# Binder variants for a Veillonella methyltransferase

The target is demethylrebeccamycin-D-glucose O-methyltransferase from Veillonella.

Target sequence, possibly a single domain: MDITKRIESYWDKRSDAFNELRLQELKSPNAKAWHALLAQHIPLERPIRILDVGTGTGFFTFLLCHHGHTVTGIDMSQQMVNHARQNAATFHSTATFEKMDATKLSYENGTFDAVLSRNLTWTLPDPKAAYTEWLRVLKPKGVILNFDSDYGKTTFARNEGHVHANVDSQILDECTAIKNSLTISQETRPAWDLKTCKQLGAHEVSLVPDVRPYVQQDMSLQYEEIPIFMMRVVK

Starting minibinder sequence: PLLLVHYSGETDILVIDYGPFRVRYLFDDVDSPASKEVFRLVEQILAAYRAGDERRVERLMRKLEERAEEHDRQR

A model of the two together, with the target as the first chain:
């Protein structure tokens, strides 16, 4: 099975548990905190058109649709998209969701005001191709916000109370095997991302090394104990 | 203190803020040995910051400041 199909299969299997976690987060104080952080870095004071890449079950997509934006969520996992569409029906949301490869977008150049991603690029076989495509589909002066962690340098734990505590050991072993096979896991993030976006000709690149203090407001939720960086890239 | 990194493609200037430090570096030749060393220092600063090693971040920021000043003098 090629690496892309292994990644898709892994996230299909995780989709039920992930949906439950993201729905909890959407109802928590974290949602307001995430919106406040996004509003500091993209122009959310007026309705804009947003692409949410690696949307999973729709966290950013629903958050931003609730605030009046036109948002499309994409994910490579059909099961994630199925969950997101069911959630959209439950919420009576206008959000739309499509199965799509983050590195091969079907949109024309200059379609979106902003491209957002959370917890995705560590899983990609070719994250430079993803950044390239995200820049392509942005309007001039459009913004990418990529939130991620350098998971290549971590070991996933099954400790009691940890976010992975209920994950089957075979599933966690497969995630670890996939992660360790990806070239991005050998790069030092987010320094690699900064260099890559500069090389791609971004108009501006900004880095906040850890946004957890701003967005992890609900202490009853379980979190990975790893910094979440924000890359802000302006076309 | 917060660590903030900003690069402008219009000016090719990298700015790094950390506490009292604000270092500006002009990437006039991205492939030069000087620019490669600056990027290596940025990688080390980010790694030290991730580790919570504030003293190491400060030492590396001072080193980066020296390299930026040397670069400005040689332009």
């Amino acid at each position: 099975m090629d690496i892309t199909k292994r990644i898709e299969s892994y996230w299909d299997k995780r989709s039920d548990a992930f949906n439950e976690l993201r729905l909890q987060e959407l109802k928590s104080p974290n949602a307001k905190a995430w919106h406040a952080l996004l509003a500091q870095h993209i122009p959310l004071e007026r309705p804009i058109r947003i692409l949410d890449v690696g949307t999973g079950t729709g966290f950013f997509t629903f958050l931003l649709c609730h605030h009046g934006h036109t948002v499309t969520g994409i994910d490579m996992s059909q099961q994630m998209v199925n969950h997101a569409r069911q959630n959209a029906a439950t919420f009576h949301s206008t959000a739309t969701f499509e199965k799509m490869d983050a590195t091969k977008l079907s949109y024309e150049n200059g379609t979106f005001d902003a491209v957002l991603s959370r917890n995705l690029t560590w899983t990609l076989p070719d994250p430079k191709a993803a950044y390239t495509e995200w820049l392509r589909v942005l309007k001039p002066k459009g913004v990418i916000l990529n939130f991620d962690s350098d998971y290549g340098k971590t070991t996933f734990a099954r400790n009691e109370g940890h976010v992975h505590a209920n994950v089957d050991s075979q599933i966690l072993d497969e995630c670890t095997a996939i992660k360790n096979s990806l070239t991005i896991s050998q790069e030092t993030r987010p320094a690699w991302d900064l260099k890559t976006c500069k090389q791609l000709g971004a108009h501006e690149v900004s880095l906040v090394p850890d946004v957890r203090p701003y967005v992890q407001q609900d202490m009853s939720l379980q979190y990975e104990e790893i910094p979440i960086f924000m890359m802000r890239v302006v076309k | 203190p917060l660590l903030l990194v900003h690069y402008s493609g219009e000016t090719d200037i990298l700015v790094i803020d950390y506490g009292p430090f604000r270092v500006r570096y002009l990437f006039d030749d991205v492939d030069s040995p000087a620019s490669k060393e600056v990027f290596r220092l940025v990688e080390q600063i980010l790694a030290a910051y991730r580790a919570g090693d504030e003293r190491r971040v400060e030492r590396l920021m001072r080193k980066l400041e020296e390299r930026a000043e040397e670069h400005d003098r040689q332009r």

All structures and binding effects described here are computational predictions, not measurements.

## 1. p.Leu3Trp/p.Tyr7Leu

With the starting binder as the reference, what would you expect p.Leu3Trp/p.Tyr7Leu to do to binding? The prediction is that it weakens it.

In the reference, binder Leu3 lies in a loop against target Pro209. Tyr7, on the binder's first strand, rests against target Lys198 and Val205 and shares a backbone hydrogen bond with the latter. The mutant cannot be placed reliably on the target, and this comparison does not separate the two changes.

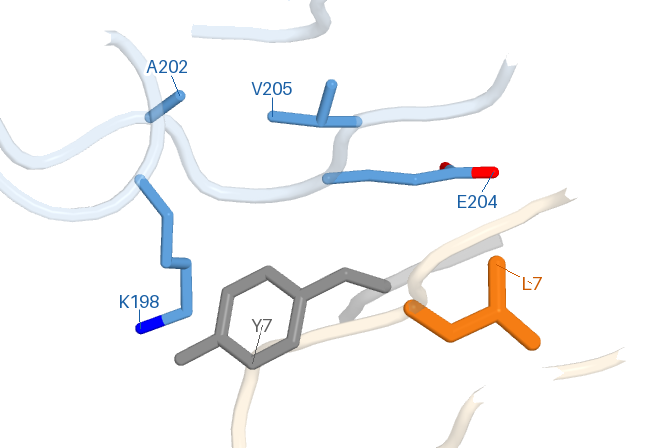
Close-up of p.Tyr7Leu, with the old side chain in gray, the new one in orange, and target Lys198, Ala202, Glu204 and Val205 in blue. Throughout, dashed lines are the polar contacts of just the one model drawn; the text goes by what most predictions agree on, which may be fewer bonds.

## 2. p.Tyr7Asp

Does p.Tyr7Asp help or hurt? It hurts predicted binding.

No dependable bound structure emerges. Aspartate might seem a natural partner for target Lys198, but it is too short to replace the ring lying against that residue and target Val205. It also suits strands poorly, and either drawback could contribute.

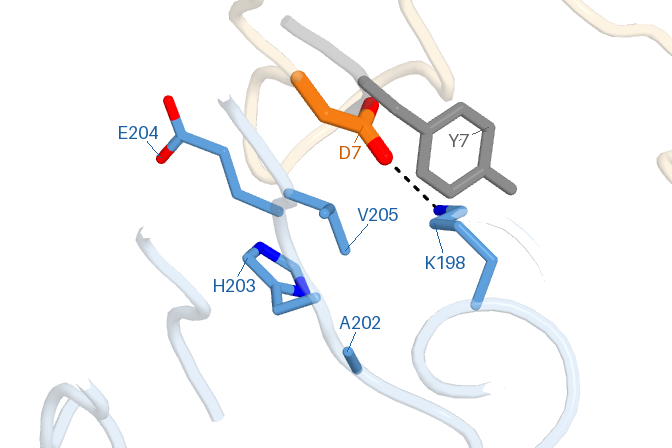
Close-up of p.Tyr7Asp with target Lys198, Ala202, His203, Glu204 and Val205.

## 3. p.Leu3Tyr

If p.Leu3Tyr were adopted, would it be worth keeping? No, computed binding declines sharply.

The loop leucine that touches target Pro209 becomes a larger, stiffer aromatic residue, and the binder's placement becomes uncertain. There may be too little room for a ring here, which would also fit the tryptophan in mutant 1.

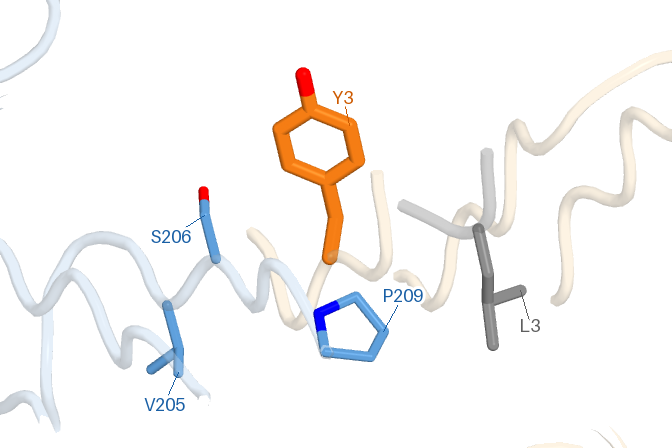
Close-up of p.Leu3Tyr, laid onto the reference pose, with target Val205, Ser206 and Pro209.

## 4. p.Glu43Arg

Does the p.Glu43Arg mutant still hold onto the target as well as the reference? No, it is predicted to hold on far less well.

Glu43, on the binder's first helix, sits against target Ala191 without forming a salt bridge to the target. Arginine reverses the charge and lengthens the side chain. Either might be unwelcome, but there is no trustworthy model of the complex to distinguish them.

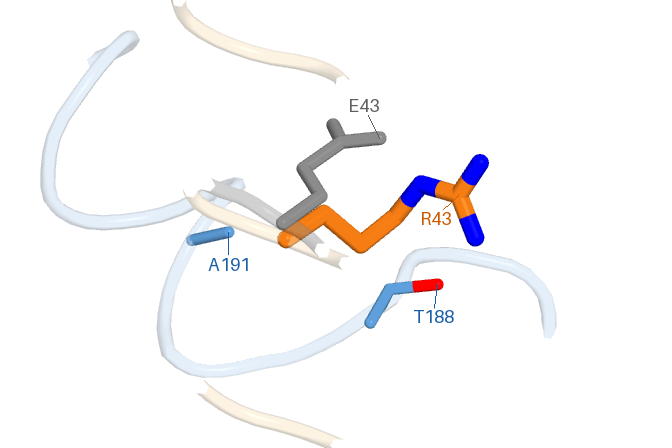
Close-up of p.Glu43Arg with target Thr188 and Ala191.

## 5. p.Val5Thr/p.Tyr7Lys

Should you expect p.Val5Thr/p.Tyr7Lys to boost binding? No, expect a decline.

Val5, on the binder's first strand, touches target Leu194 and Leu207 and pairs with the backbone of the latter. Threonine brings a hydroxyl to that nonpolar patch, while lysine at binder position 7 trades the ring for a positive charge near target Lys198. Both are plausible penalties, though neither is isolated and the mutant has no reliable bound arrangement.

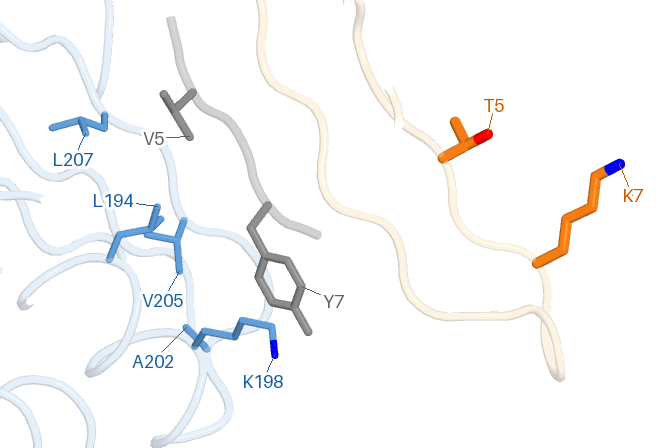
Close-up of p.Val5Thr/p.Tyr7Lys, laid onto the reference pose, with target Leu194, Lys198, Ala202, Val205 and Leu207.

## 6. p.Gly9Leu

Is p.Gly9Leu favorable or unfavorable for binding? Neither; it looks neutral in the prediction.

Leucine in this binder loop keeps glycine's backbone hydrogen bond to target His203 and adds contacts with target Lys198 and the stretch from Gly201 to Val205. Among other shifts, however, binder Val5 loses its packing against target Leu194 and Leu207, and binder His6 its hydrogen bond to target Ser206. Gains and losses may cancel. The starting binder remains the reference.

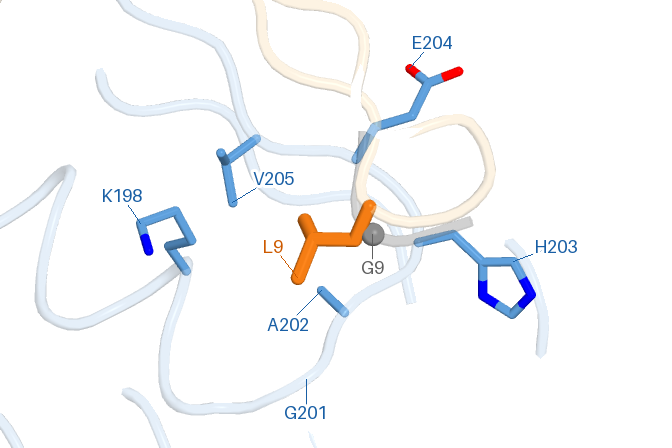
Close-up of p.Gly9Leu with target Lys198 and Gly201 through Val205.

## 7. p.Leu2His

What, if anything, would you expect p.Leu2His to do to binding? It is predicted to strengthen it greatly, and this mutant becomes the reference.

Leucine and histidine at this loop position both merely graze target Tyr214. Elsewhere, binder Leu14 meets target Leu194 and binder Val30 meets target Lys198, while binder Val5 and Leu46 lose touch with target Leu194 and Leu207, respectively. These contacts do not explain so large a gain.

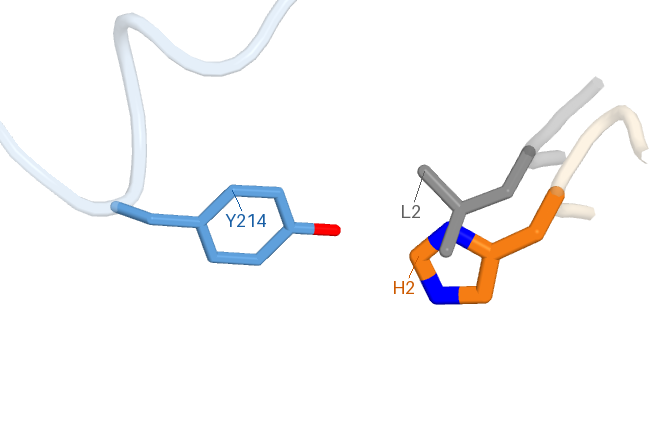
Close-up of p.Leu2His with target Tyr214.

## 8. p.Val30Asn/p.Val42Leu

Does p.Val30Asn/p.Val42Leu help or hurt? It helps modelled binding, and both changes join the reference.

In a binder loop, Val30 only leans against target Lys198, whereas Asn30 forms a hydrogen bond with it. On the binder's first helix, Val42 has no consistent partner, but the longer Leu42 reaches target Ala191. Binder Phe39 also shifts from target Ala191 to Leu194, and binder Leu46 picks up target Pro190. The gain could come from the polar bond, the added nonpolar packing or both.

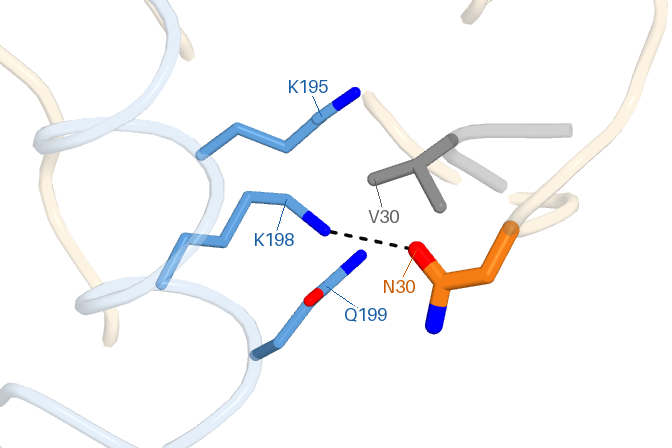
Close-up of p.Val30Asn with target Lys195, Lys198 and Gln199.

## 9. p.Tyr7Ile

Would p.Tyr7Ile be worth keeping for binding purposes? No, predicted binding falls steeply.

Isoleucine preserves the backbone hydrogen bond to target Val205 and touches target Leu194 and Lys198, but lacks tyrosine's packing against Val205. The hydrogen bonds from binder Asn30 to target Lys198 and from binder His6 to target Ser206 also disappear, and new polar contacts elsewhere evidently do not compensate. Since even a nonpolar, strand-friendly residue fares badly, the shape and reach of tyrosine probably matter.

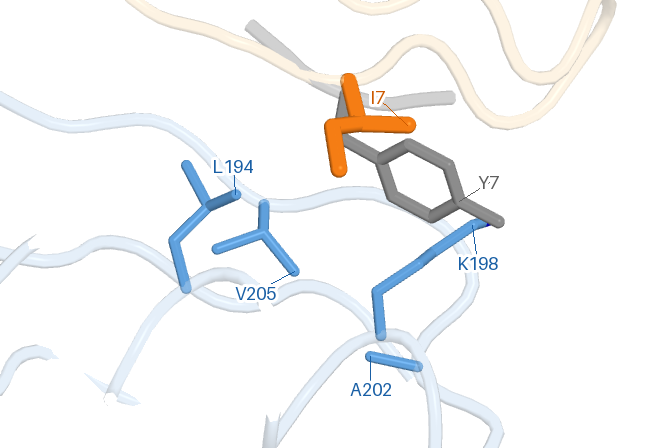
Close-up of p.Tyr7Ile with target Leu194, Lys198, Ala202 and Val205.

## 10. p.Phe39Gln

Does the p.Phe39Gln mutant hold onto the target as well as the reference does? No, its computed hold is weaker.

Phe39, on the binder's first helix, lies across Leu194 and Lys195 of a target helix. Glutamine keeps the lysine contact and hydrogen-bonds to the backbone of target Ala191, but no longer covers the leucine. The new bond seems to be worth less than the ring's nonpolar packing.

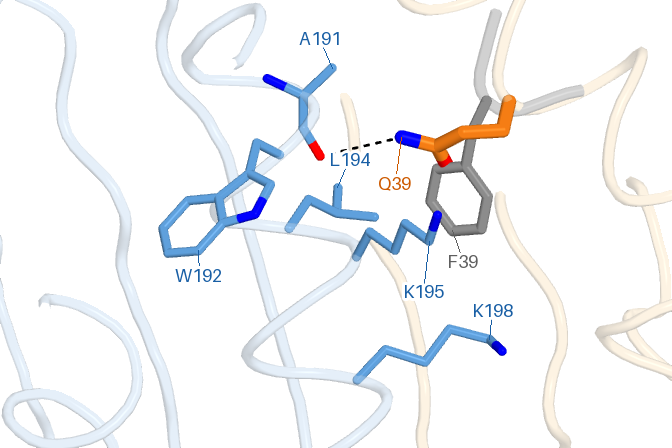
Close-up of p.Phe39Gln with target Ala191, Trp192, Leu194, Lys195 and Lys198.

## 11. p.Arg50Trp

Should you expect p.Arg50Trp to boost binding? Yes, a boost is predicted, and the change is carried into the reference.

Before the change, Arg50 on the binder's first helix rests against target Pro227. Tryptophan keeps that contact, extends to target Pro190 and Pro209, and hydrogen-bonds to the Pro209 backbone. Its indole probably suits this site in two ways, offering a broad face to the proline rings and an NH group to a backbone carbonyl. Binder Leu46 also regains contact with target Leu207.

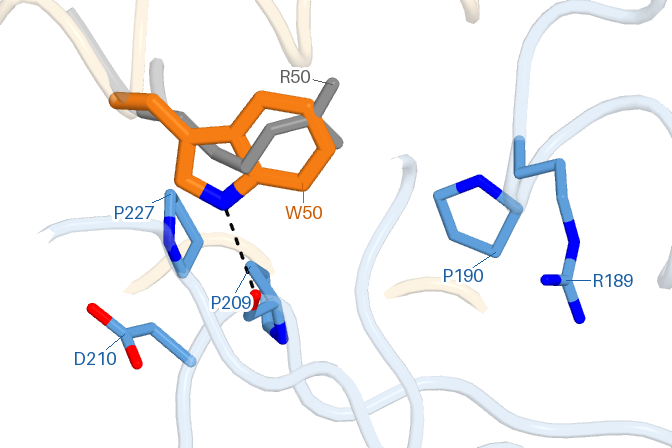
Close-up of p.Arg50Trp with target Arg189, Pro190, Pro209, Asp210 and Pro227.

## 12. p.Val5Pro

Is p.Val5Pro favorable or unfavorable for binding? It is strongly unfavorable in the prediction.

Binder Val5 meets target Leu207 through both packing and a backbone hydrogen bond, whereas proline makes no lasting contact. Proline has no amide hydrogen and constrains the backbone, so it likely disrupts the strand pairing. The binder shifts: its Leu3 leaves target Pro209, its Tyr7 leaves target Lys198, and its Ile13 and Val15 replace Tyr7 in bonding to the backbone of target Val205.

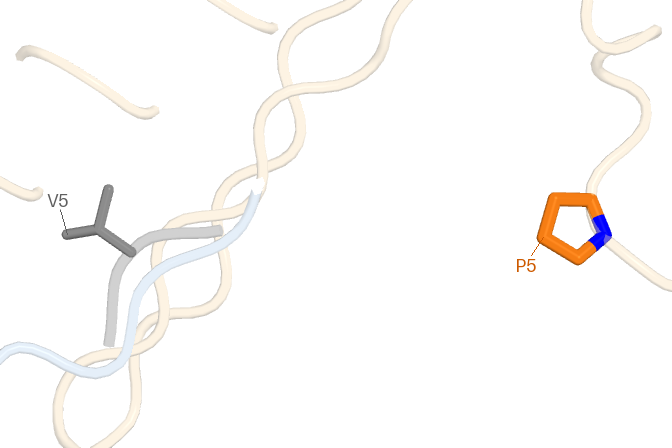
Close-up of p.Val5Pro, with the reference binder laid onto the mutant's pose.

## 13. p.Leu42Lys

What would you expect p.Leu42Lys to do to the strength of binding? It is predicted to weaken it severely.

Binder Leu42 sits against the small, nonpolar Ala191 of the target. The mutant yields no convincing complex, so its contacts are unknown, but burying a charge where the two helices meet would probably be costly.

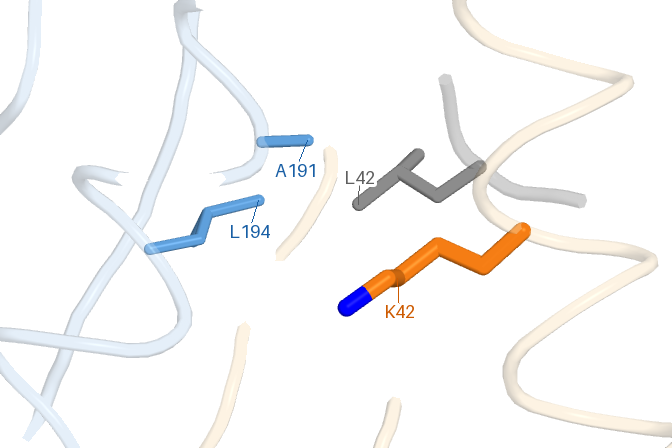
Close-up of p.Leu42Lys with target Ala191 and Leu194.

## 14. p.Leu3Ser/p.Leu42Met

Does p.Leu3Ser/p.Leu42Met help or hurt? Neither; computed binding is about the same, and the reference stands.

Binder Met42 touches target Ala191 as leucine does, which suggests that lysine's problem is charge more than length. Binder Ser3 gives up target Pro209 and only brushes target Ser206 through Val208, while binder Pro1 settles against target Leu37, Val208 and Tyr214. A small residue at position 3 seems tolerable, although the two changes could be offsetting each other.

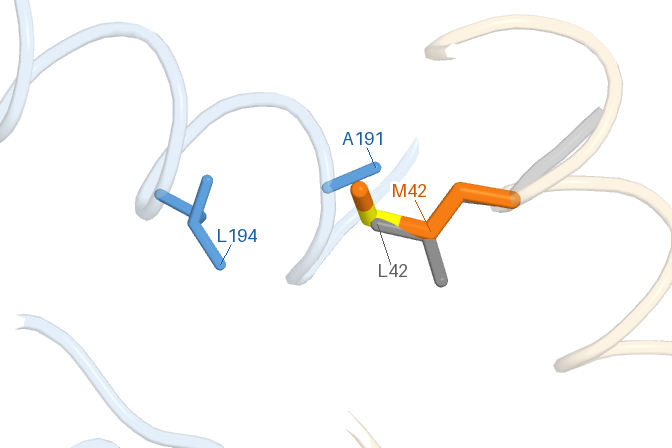
Close-up of p.Leu42Met with target Ala191 and Leu194.

## 15. p.Glu43Ser

If p.Glu43Ser were adopted, would it be worth keeping? Not especially; predicted binding barely changes, and glutamate stays.

In the current reference, binder Glu43 touches target Thr188, and serine does the same. The negative charge therefore looks dispensable. The penalty in mutant 4 more likely reflects arginine's bulk or positive charge, though that comparison uses a different reference.

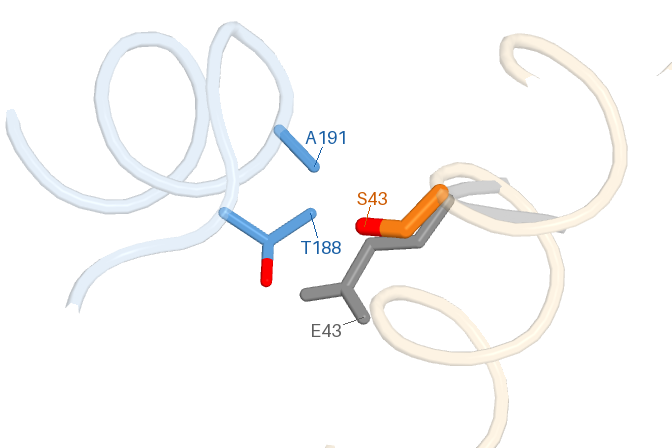
Close-up of p.Glu43Ser with target Thr188 and Ala191.

## 16. p.Tyr49Trp

Does the p.Tyr49Trp mutant still hold onto the target as well as the reference? Yes, it is modelled to hold on about equally well.

Either aromatic side chain reaches from the binder's first helix to target Pro209. The larger ring finds no additional partner, which may be why it adds nothing. Tyrosine is retained.

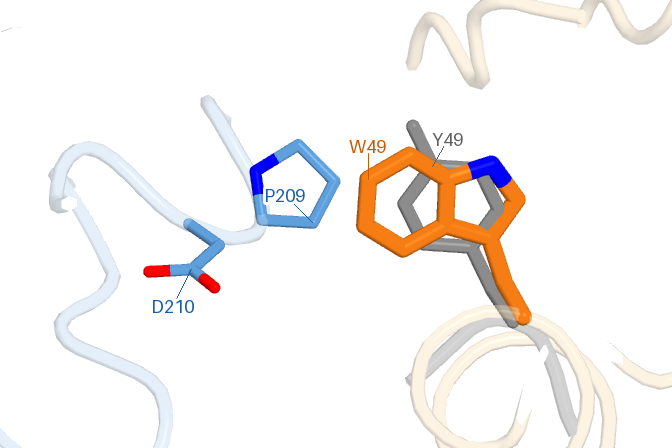
Close-up of p.Tyr49Trp with target Pro209 and Asp210.

## 17. p.Leu46Ile

Should you expect p.Leu46Ile to boost binding? No, expect essentially no change.

Leu46, on the binder's first helix, contacts target Pro190, Leu207 and Pro209. Isoleucine keeps the first two, apparently covering enough of this nonpolar patch despite its different branching. The reference keeps leucine.

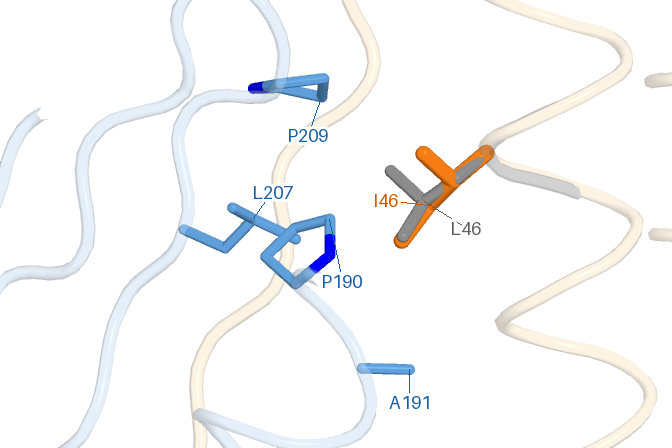
Close-up of p.Leu46Ile with target Pro190, Ala191, Leu207 and Pro209.

## What the predictions favor

The best design overall is mutant 11, which carries p.Leu2His/p.Val30Asn/p.Val42Leu/p.Arg50Trp. It ranks far above the starting binder in predicted binding, and its interface is modelled with confidence.

Its sequence is: PHLLVHYSGETDILVIDYGPFRVRYLFDDNDSPASKEVFRLLEQILAAYWAGDERRVERLMRKLEERAEEHDRQR

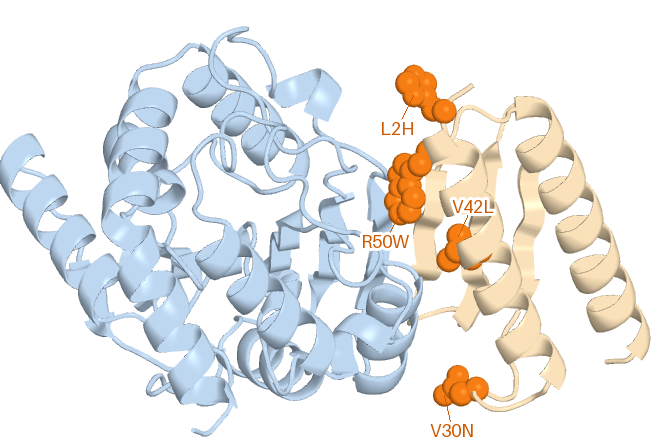
The whole final complex, with the target in pale blue, the binder in pale orange, and side chains that differ from the start as orange spheres.

The predictions favor a binder that pairs its backbone with the target strand, using binder Val5, Tyr7 and Gly9 to meet target Leu207, Val205 and His203. Tyrosine is preferred at position 7, where every mutant replacing it ranks lower. It helps surround target Lys198, together with packing from binder Phe27, a salt bridge from Asp12 and a hydrogen bond from Asn30, whose benefit is seen only jointly with Leu42. Histidine is strongly favored over leucine at binder position 2, for reasons the contacts leave open.

On the binder's first helix, the predictions favor a largely nonpolar face. That means phenylalanine at 39 against target Leu194 and Lys195, leucine or probably methionine at 42 against target Ala191, and leucine or isoleucine at 46 against target Pro190 and Leu207. Tyrosine or tryptophan serves at 49, and tryptophan at 50 suits the target's cluster of prolines.

Extra bulk at binder positions 9 and 49 brings no predicted gain. The substitutions to avoid are proline at 5, a large aromatic ring at 3, glutamine at 39, lysine at 42 and arginine at 43.